# Tuning a nanobody against the chloroplast ATP synthase epsilon chain

The target is the epsilon chain of chloroplast ATP synthase from Eustigmatophyceae algae. The site is mostly helical surface toward its C-terminal end, mixing hydrophobic and charged side chains, with neighboring loops at its edge.

Target sequence: MLITTNILATNRTITNWKVKEAVLPTTTGELGILPNHSRLLTALDIGVLRIKAENNWVPIVVLDGIAEIKDNNLKIIVRQVEELSDIKIDIDQAKKELDETIENLAKSNKQNEKLLNTINLKRSLARFQALSFAQSNSN

Starting nanobody (VHH): QVQLQESGGGLVQPGGSLRLSCAASGSISSKNIVGWYRQAPGKQREPVAISISPSFIKYAEPVKGRFTISRDNAQNKVYLQMNSLKPEDTAVYYCWLVDLDAPENSWGQGTQVTVSS

Here is the predicted structure of the unmutated complex.
Amino acid sequence: MLITTNILATNRTITNWKVKEAVLPTTTGELGILPNHSRLLTALDIGVLRIKAENNWVPIVVLDGIAEIKDNNLKIIVRQVEELSDIKIDIDQAKKELDETIENLAKSNKQNEKLLNTINLKRSLARFQALSFAQSNSN
Amino acid sequence: QVQLQESGGGLVQPGGSLRLSCAASGSISSKNIVGWYRQAPGKQREPVAISISPSFIKYAEPVKGRFTISRDNAQNKVYLQMNSLKPEDTAVYYCWLVDLDAPENSWGQGTQVTVSS
């Protein structure tokens, strides 16, 4: 039994992706989706979408959006996606960028700086997590 | 806005130990980043220990192996266990909490740690 997954983003469209399982980065936490999941509409946070295709988990960084599961159809609509091939830095550089975004947030004084730096931190954390996940699974 | 209150600072001899505590006025969850910063006289505030999640923790190089950050989400507290203290660890220590959803970050008022003979 498979889930038909469609991902729409400003920079990418993925259609009719038949997958065994998905783990969504929702605003209230990670949500696992298996075949025959009940109907659900949820908000997505900036984070790592994980898709089990065949025997492999594929991490995808997503910016905020929404997801709907209905009748084994998973629709994901987000601002942007970054697949592993889109992430042109290695895990050590991703860790350095994460450290920089943490420091930038800690130094923030104005509310607009705090907002921007929080978004940057979420994105850099998601990129690091995606690379870490891929490294663990590729051996 | 979450209010943070540090405690547990004081005067200690080199090689000694202290446990800092930070009480939060609101809930702490696994979605919060928590940390400890310190500021020595005449220096800029610097990170000491950052818990990005319960299982993802970063320590500054000078404190690795000596300091341990932990959290108790049931009691809304963050701790810093400081062992093998050195005079160089003398500073005001600040608790830091990030709510990624608000977004917002909060600082405590600090607690003085003095390591001296």

All structures and binding outcomes here are computed, not measured. Numbering runs sequentially along each chain rather than following an antibody scheme, and mutations always refer to the binder. Each variant is built on, and compared with, the best design so far, called the current lead.

## p.Lys31Arg

For p.Lys31Arg, the model expects binding to hold. In CDR1, Lys31 only grazes target Thr26 through Gly29 and Asp45, whereas arginine forms a salt bridge with Asp45. Binder Asn105 also gains a hydrogen bond to the backbone of target Leu105, but binder Pro103 stops packing on target Thr118. These changes may offset each other, and the starting design remains the current lead.

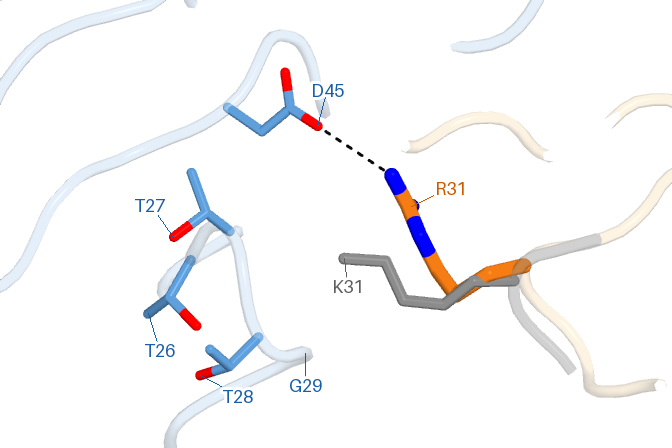
Position 31 in p.Lys31Arg near target Thr26 through Gly29 and Asp45, with the old side chain gray, the new one orange and target residues blue. Throughout, dashed lines are the polar contacts of just the one model drawn; some don't hold up in repeat predictions, and the text doesn't count them.

## p.Asn105Thr

The takeaway for p.Asn105Thr is that predicted binding improves. This CDR3 asparagine only brushes target Leu105 and Lys114. Threonine packs against the leucine and hydrogen-bonds to the lysine, plausibly because it offers both a methyl and a hydroxyl group. Binder Asp101 also picks up a salt bridge with target Lys122. This variant becomes the current lead.

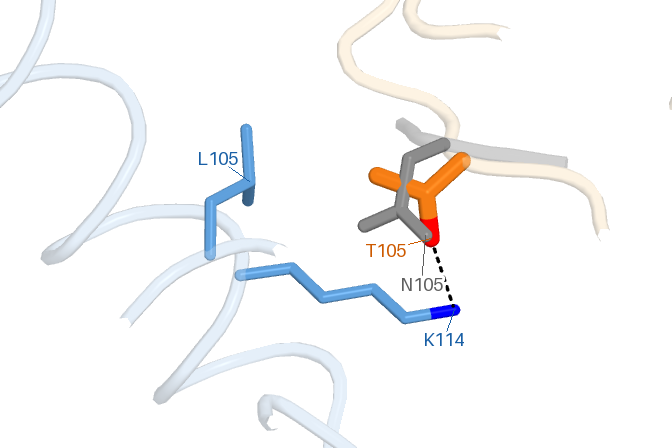
The p.Asn105Thr mutation beside target Leu105 and Lys114.

## p.Phe56Leu + p.Thr105Leu

With p.Phe56Leu + p.Thr105Leu, the binder is predicted to hold the target far less firmly. In CDR2, Phe56 spans target Leu98 and Phe128, but the smaller leucine reaches only Phe128. Binder Leu105 keeps its packing but cannot hydrogen-bond to target Lys114. Binder Tyr37, Ile52 and Trp96 lose packing on target Glu103, Leu125 and Leu105, respectively. Either mutation could be responsible, and neither is kept.

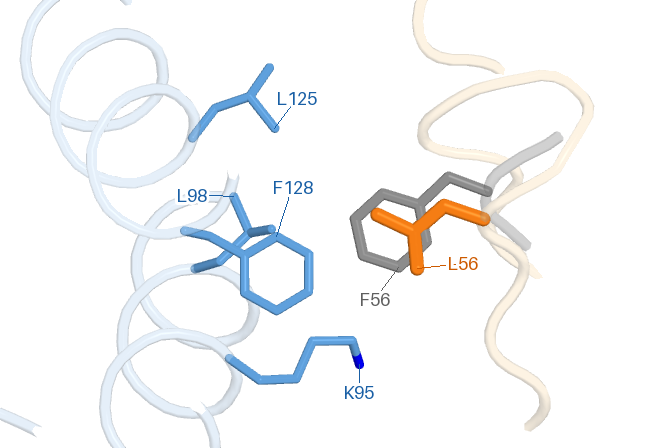
The p.Phe56Leu mutation among target Lys95, Leu98, Leu125 and Phe128.

## p.Ile50Ala + p.Val98Gly + p.Pro103Leu + p.Thr105Ser

This combination likely disfavors complex formation, and strongly. The model finds no reliable pose, so only the old contacts can guide us. Binder Ile50 skims target Ile102, binder Val98 and Thr105 rest on target Leu105, and binder Pro103 lies against target Leu115 and Thr118. Trimming hydrophobic surface while removing proline's backbone restraint could loosen CDR3. The current lead stays.

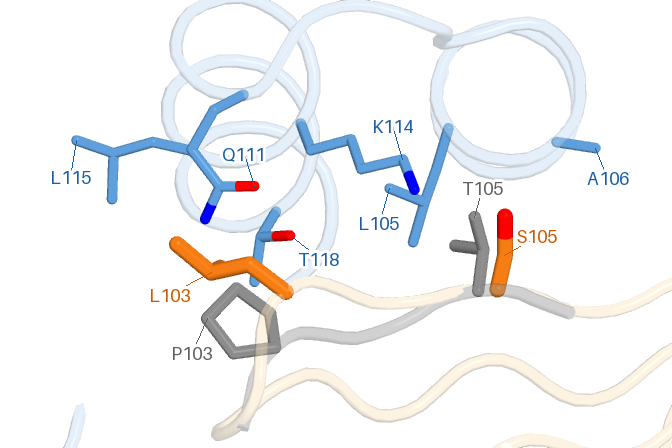
The p.Pro103Leu + p.Thr105Ser mutations with target Leu105, Ala106, Gln111, Lys114, Leu115 and Thr118.

## p.Lys58Arg + p.Val98Thr + p.Asp101Glu + p.Glu104Phe

In the model, this variant looks like a far worse binder than the current lead. Arg58 in CDR2 preserves the salt bridge to target Asp99, and binder Thr98 still packs on target Leu105. However, binder Glu101 lacks the aspartate's bridge to target Lys122, and binder position 104 makes no steady contact before or after.

Binder Trp96 also comes off target Leu105, and binder Thr105 loses its hydrogen bond to target Lys114. The losses cluster in CDR3, suggesting the trouble lies there. Nothing is carried forward.

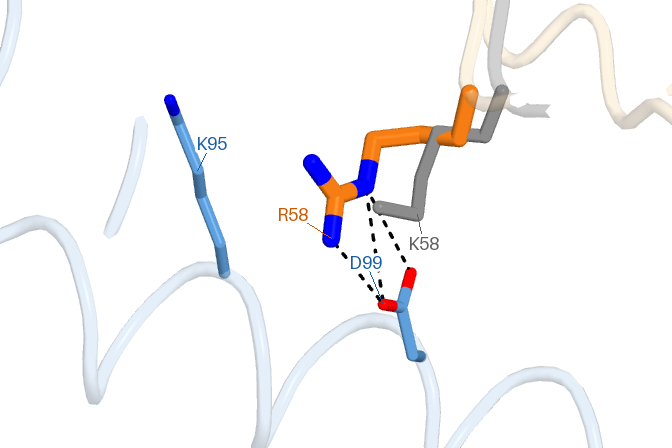
The p.Lys58Arg mutation beside target Lys95 and Asp99.

## p.Lys58Leu

For p.Lys58Leu, the model expects binding to fall. Binder Lys58 packs against target Asp99 and forms a salt bridge with it, while leucine makes only glancing contact with target Lys95, Asp99 and Ile102. Since this mutation comes alone, it suggests that pairing with Asp99 is worth more than escaping the nearby positive charge of Lys95. The lysine stays.

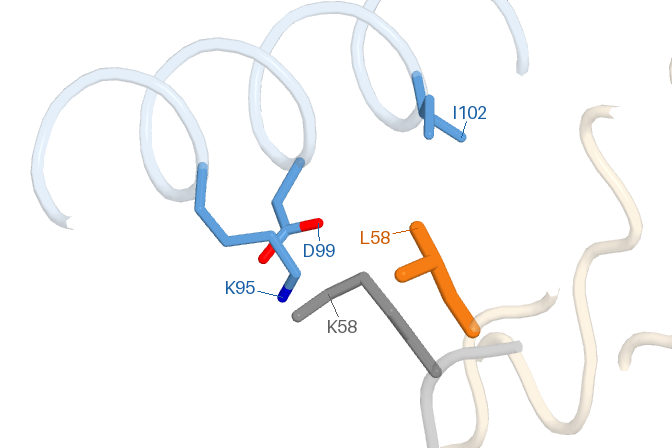
The p.Lys58Leu mutation with target Lys95, Asp99 and Ile102.

## p.Lys58Arg + p.Ala102Leu

Here the takeaway is better predicted binding. Binder Arg58 keeps the bridge to target Asp99 and packs against target Lys95 instead of Asp99, despite the like charge. Binder position 102, in CDR3, has no steady contact as alanine or leucine, and binder Asp101 loses its bridge to target Lys122.

Arginine's broad charged head may suit this spot, but an indirect effect of leucine on the loop is also possible. Both mutations enter the current lead.

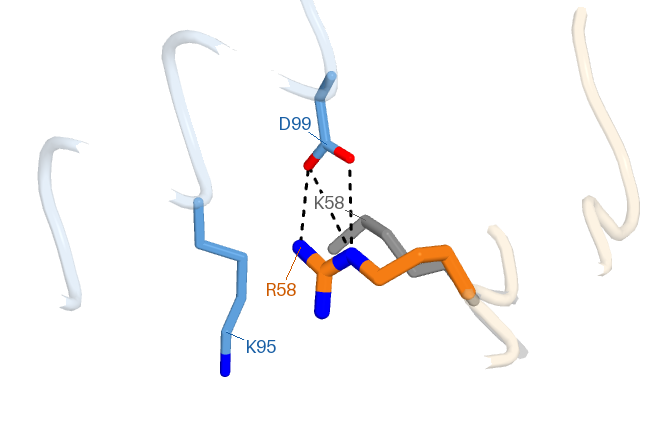
The p.Lys58Arg mutation next to target Lys95 and Asp99.

## p.Arg58Leu + p.Asp101Leu

With p.Arg58Leu + p.Asp101Leu, the modelled grip on the target is much weaker. Leucine at binder position 58 again forfeits the bridge to target Asp99. Binder Leu101 packs on target Thr27 and removes a like-charge approach to target Asp45, which sounds helpful. Yet binder Ile52 loses packing on target Leu98 and Ile102, and binder Leu100 on target Thr118. The missing bridge probably explains part of the drop, and the pair is discarded.

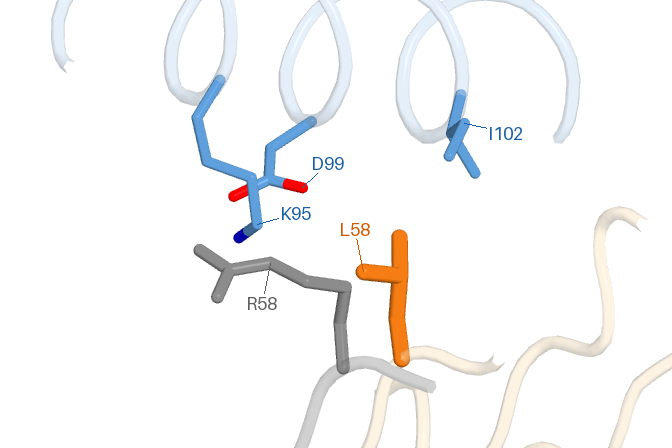
The p.Arg58Leu mutation with target Lys95, Asp99 and Ile102.

## p.Ser29Thr + p.Lys31Arg + p.Asn32Thr + p.Pro103Asp

This set likely favors complex formation. Binder positions 29 and 32 in CDR1 have no steady target contact either way. Binder Arg31 bridges to target Asp45, though it sits near the positive target Lys122. Binder Asp103 gives up proline's contact with target Leu115, keeps Thr118 and forms a salt bridge with Lys122. Binder Leu100 stops packing on target Thr118 and Leu121.

Arg31 alone made no predicted difference earlier, so Asp103, or the two charges together, is a reasonable but unisolated explanation. The whole set joins the current lead.

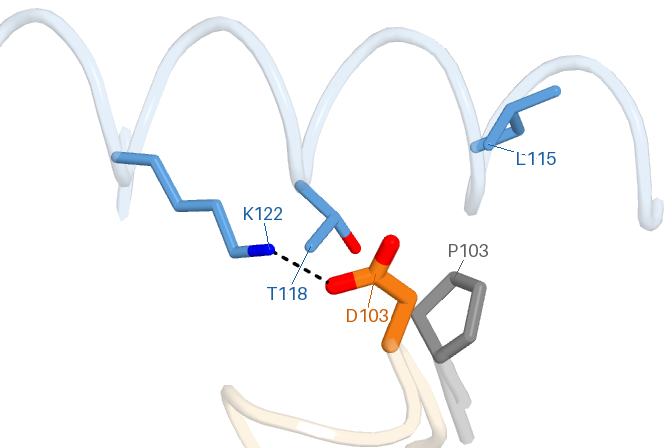
The p.Pro103Asp mutation with target Leu115, Thr118 and Lys122.

## p.Arg31Ile + p.Arg58Leu + p.Val98Tyr + p.Asp101Gly

This variant looks like a much poorer binder than the current lead, and the model cannot place it confidently. Replacing the arginines removes the charges that paired with target Asp45 and Asp99. Tyrosine may also crowd target Leu105 where valine fitted, and glycine may make CDR3 floppier. These effects cannot be separated, and the current lead stands.

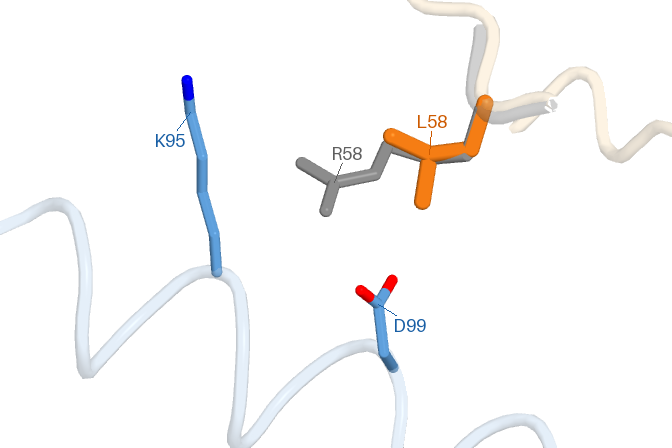
The p.Arg58Leu mutation near target Lys95 and Asp99, with the variant laid onto the earlier design's pose.

## p.Ile50Val

For p.Ile50Val, the model expects binding to stay about level. Either side chain at this CDR2 position only skims target Ile102, so losing one carbon probably costs little buried surface. Ile50 is retained.

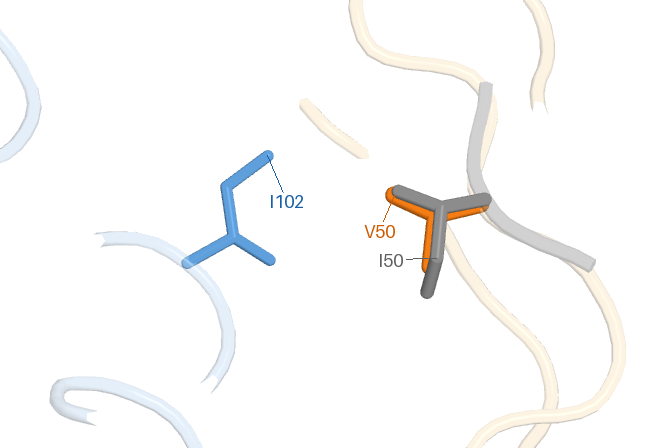
The p.Ile50Val mutation beside target Ile102.

## p.Thr105Asp

The takeaway for p.Thr105Asp is that predicted binding holds steady. In the current lead, binder Thr105 packs on target Leu105 but no longer hydrogen-bonds to Lys114. Aspartate keeps the packing and adds a salt bridge to that lysine, while binder Arg58 is no longer close to target Lys95. The cost of stripping water from the charges may cancel the bridge's benefit. Threonine stays.

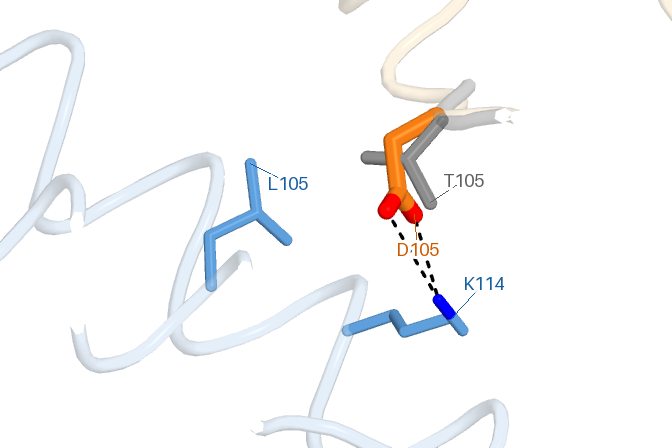
The p.Thr105Asp mutation with target Leu105 and Lys114.

## p.Leu100Ala + p.Thr105Glu

With p.Leu100Ala + p.Thr105Glu, the binder is expected to hold the target far less firmly, and no trustworthy pose emerges. In CDR3, Leu100 packs on target Lys122 and hydrogen-bonds to it through the backbone. Alanine could keep that bond in principle, but offers much less surface. Glutamate may be too long for a spot that tolerates aspartate. Either could be at fault, and both are dropped.

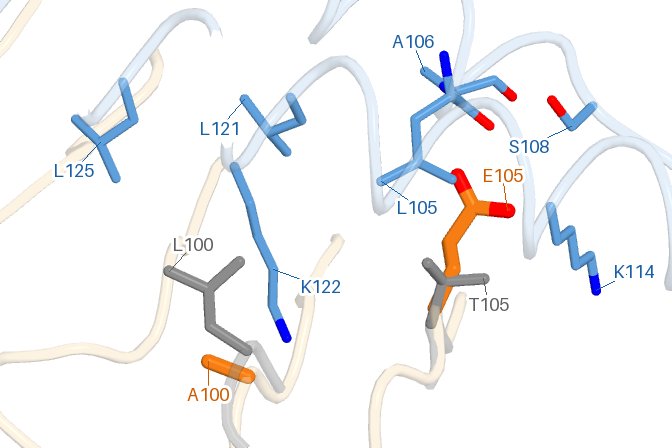
The p.Leu100Ala + p.Thr105Glu variant laid onto the earlier design's pose, with target Leu105, Ala106, Ser108, Lys114, Leu121, Lys122 and Leu125.

## p.Arg31Lys + p.Ile52Ala + p.Arg58Tyr + p.Leu100Asp

These mutations likely weigh heavily against complex formation, and the model settles on no dependable pose. Binder Ile52 had packed on target Leu98 and Ile102, which alanine would struggle to reach. Tyrosine cannot replace Arg58's salt bridge to target Asp99, and Asp100 removes a hydrophobic surface from beside target Lys122. Lysine at binder position 31 appeared in earlier leads, making it the least likely culprit. None is kept.

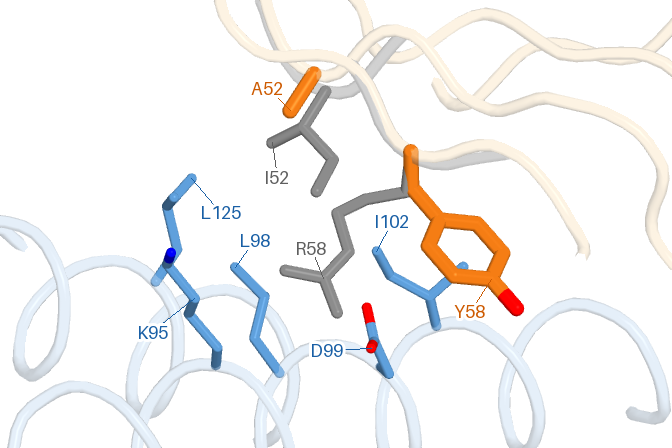
The p.Arg58Tyr + p.Ile52Ala mutations with target Lys95, Leu98, Asp99, Ile102 and Leu125, with the variant laid onto the earlier design's pose.

## p.Phe56Leu + p.Asp101Ile + p.Asp103Leu + p.Thr105Val

By prediction, this variant is a far worse binder than the current lead. Binder Leu56 again misses target Leu98, and binder Ile101 merely grazes target Thr27. Binder Leu103 packs on target Leu115, Thr118 and Lys122 but sacrifices the salt bridge. Binder Val105 keeps its packing on target Leu105, while binder Tyr37 comes off target Glu103. The added hydrophobic contact apparently cannot cover the losses, so the current lead is unchanged.

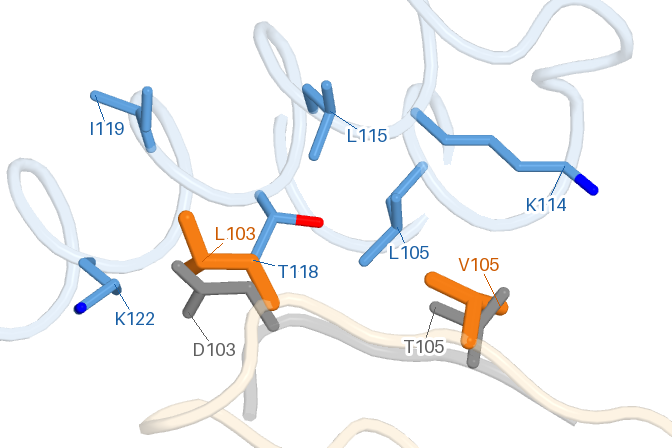
The p.Asp103Leu + p.Thr105Val mutations with target Leu105, Lys114, Leu115, Thr118, Ile119 and Lys122.

## The final design

The best design carries p.Ser29Thr + p.Lys31Arg + p.Asn32Thr + p.Lys58Arg + p.Ala102Leu + p.Pro103Asp + p.Asn105Thr. It has a confidently modelled interface and is predicted to bind far better than the start.

Final sequence: QVQLQESGGGLVQPGGSLRLSCAASGSITSRTIVGWYRQAPGKQREPVAISISPSFIRYAEPVKGRFTISRDNAQNKVYLQMNSLKPEDTAVYYCWLVDLDLDETSWGQGTQVTVSS

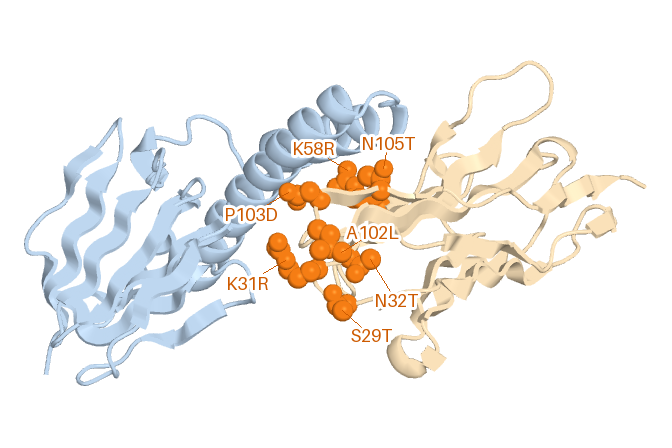
The whole final complex, with the target pale blue, the binder pale orange and side chains that differ from the start as orange spheres.

## What this target wants from a binder

The predictions favor a hydrophobic core against the helices. Binder Ile52 and Phe56 cover target Leu98, Ile102 and Phe128, while binder Trp96 and Val98 meet target Leu105. Binder Ile33 rests on target Leu121, and binder Leu100 on target Lys122. The framework contributes too, with Tyr37, Pro47 and Trp107 covering target Glu103 and Ala106.

Around that core, they favor matched charges. The clearest case is lysine or arginine at binder position 58, facing target Asp99. Binder Asp103 opposite target Lys122 and binder Arg31 opposite target Asp45 fit the pattern, though their gain came within a group. At binder position 105, threonine is preferred to asparagine, and aspartate does about as well as threonine.

Avoid removing the positive charge at binder position 58. Be wary of shrinking binder Ile52, Phe56, Val98 or Leu100, or making Asp101 or Asp103 hydrophobic, although those warnings rest on combined mutations. Finally, do not assume that a new salt bridge helps: those added by single mutations left predicted binding essentially unchanged when they came from the mutated residue itself.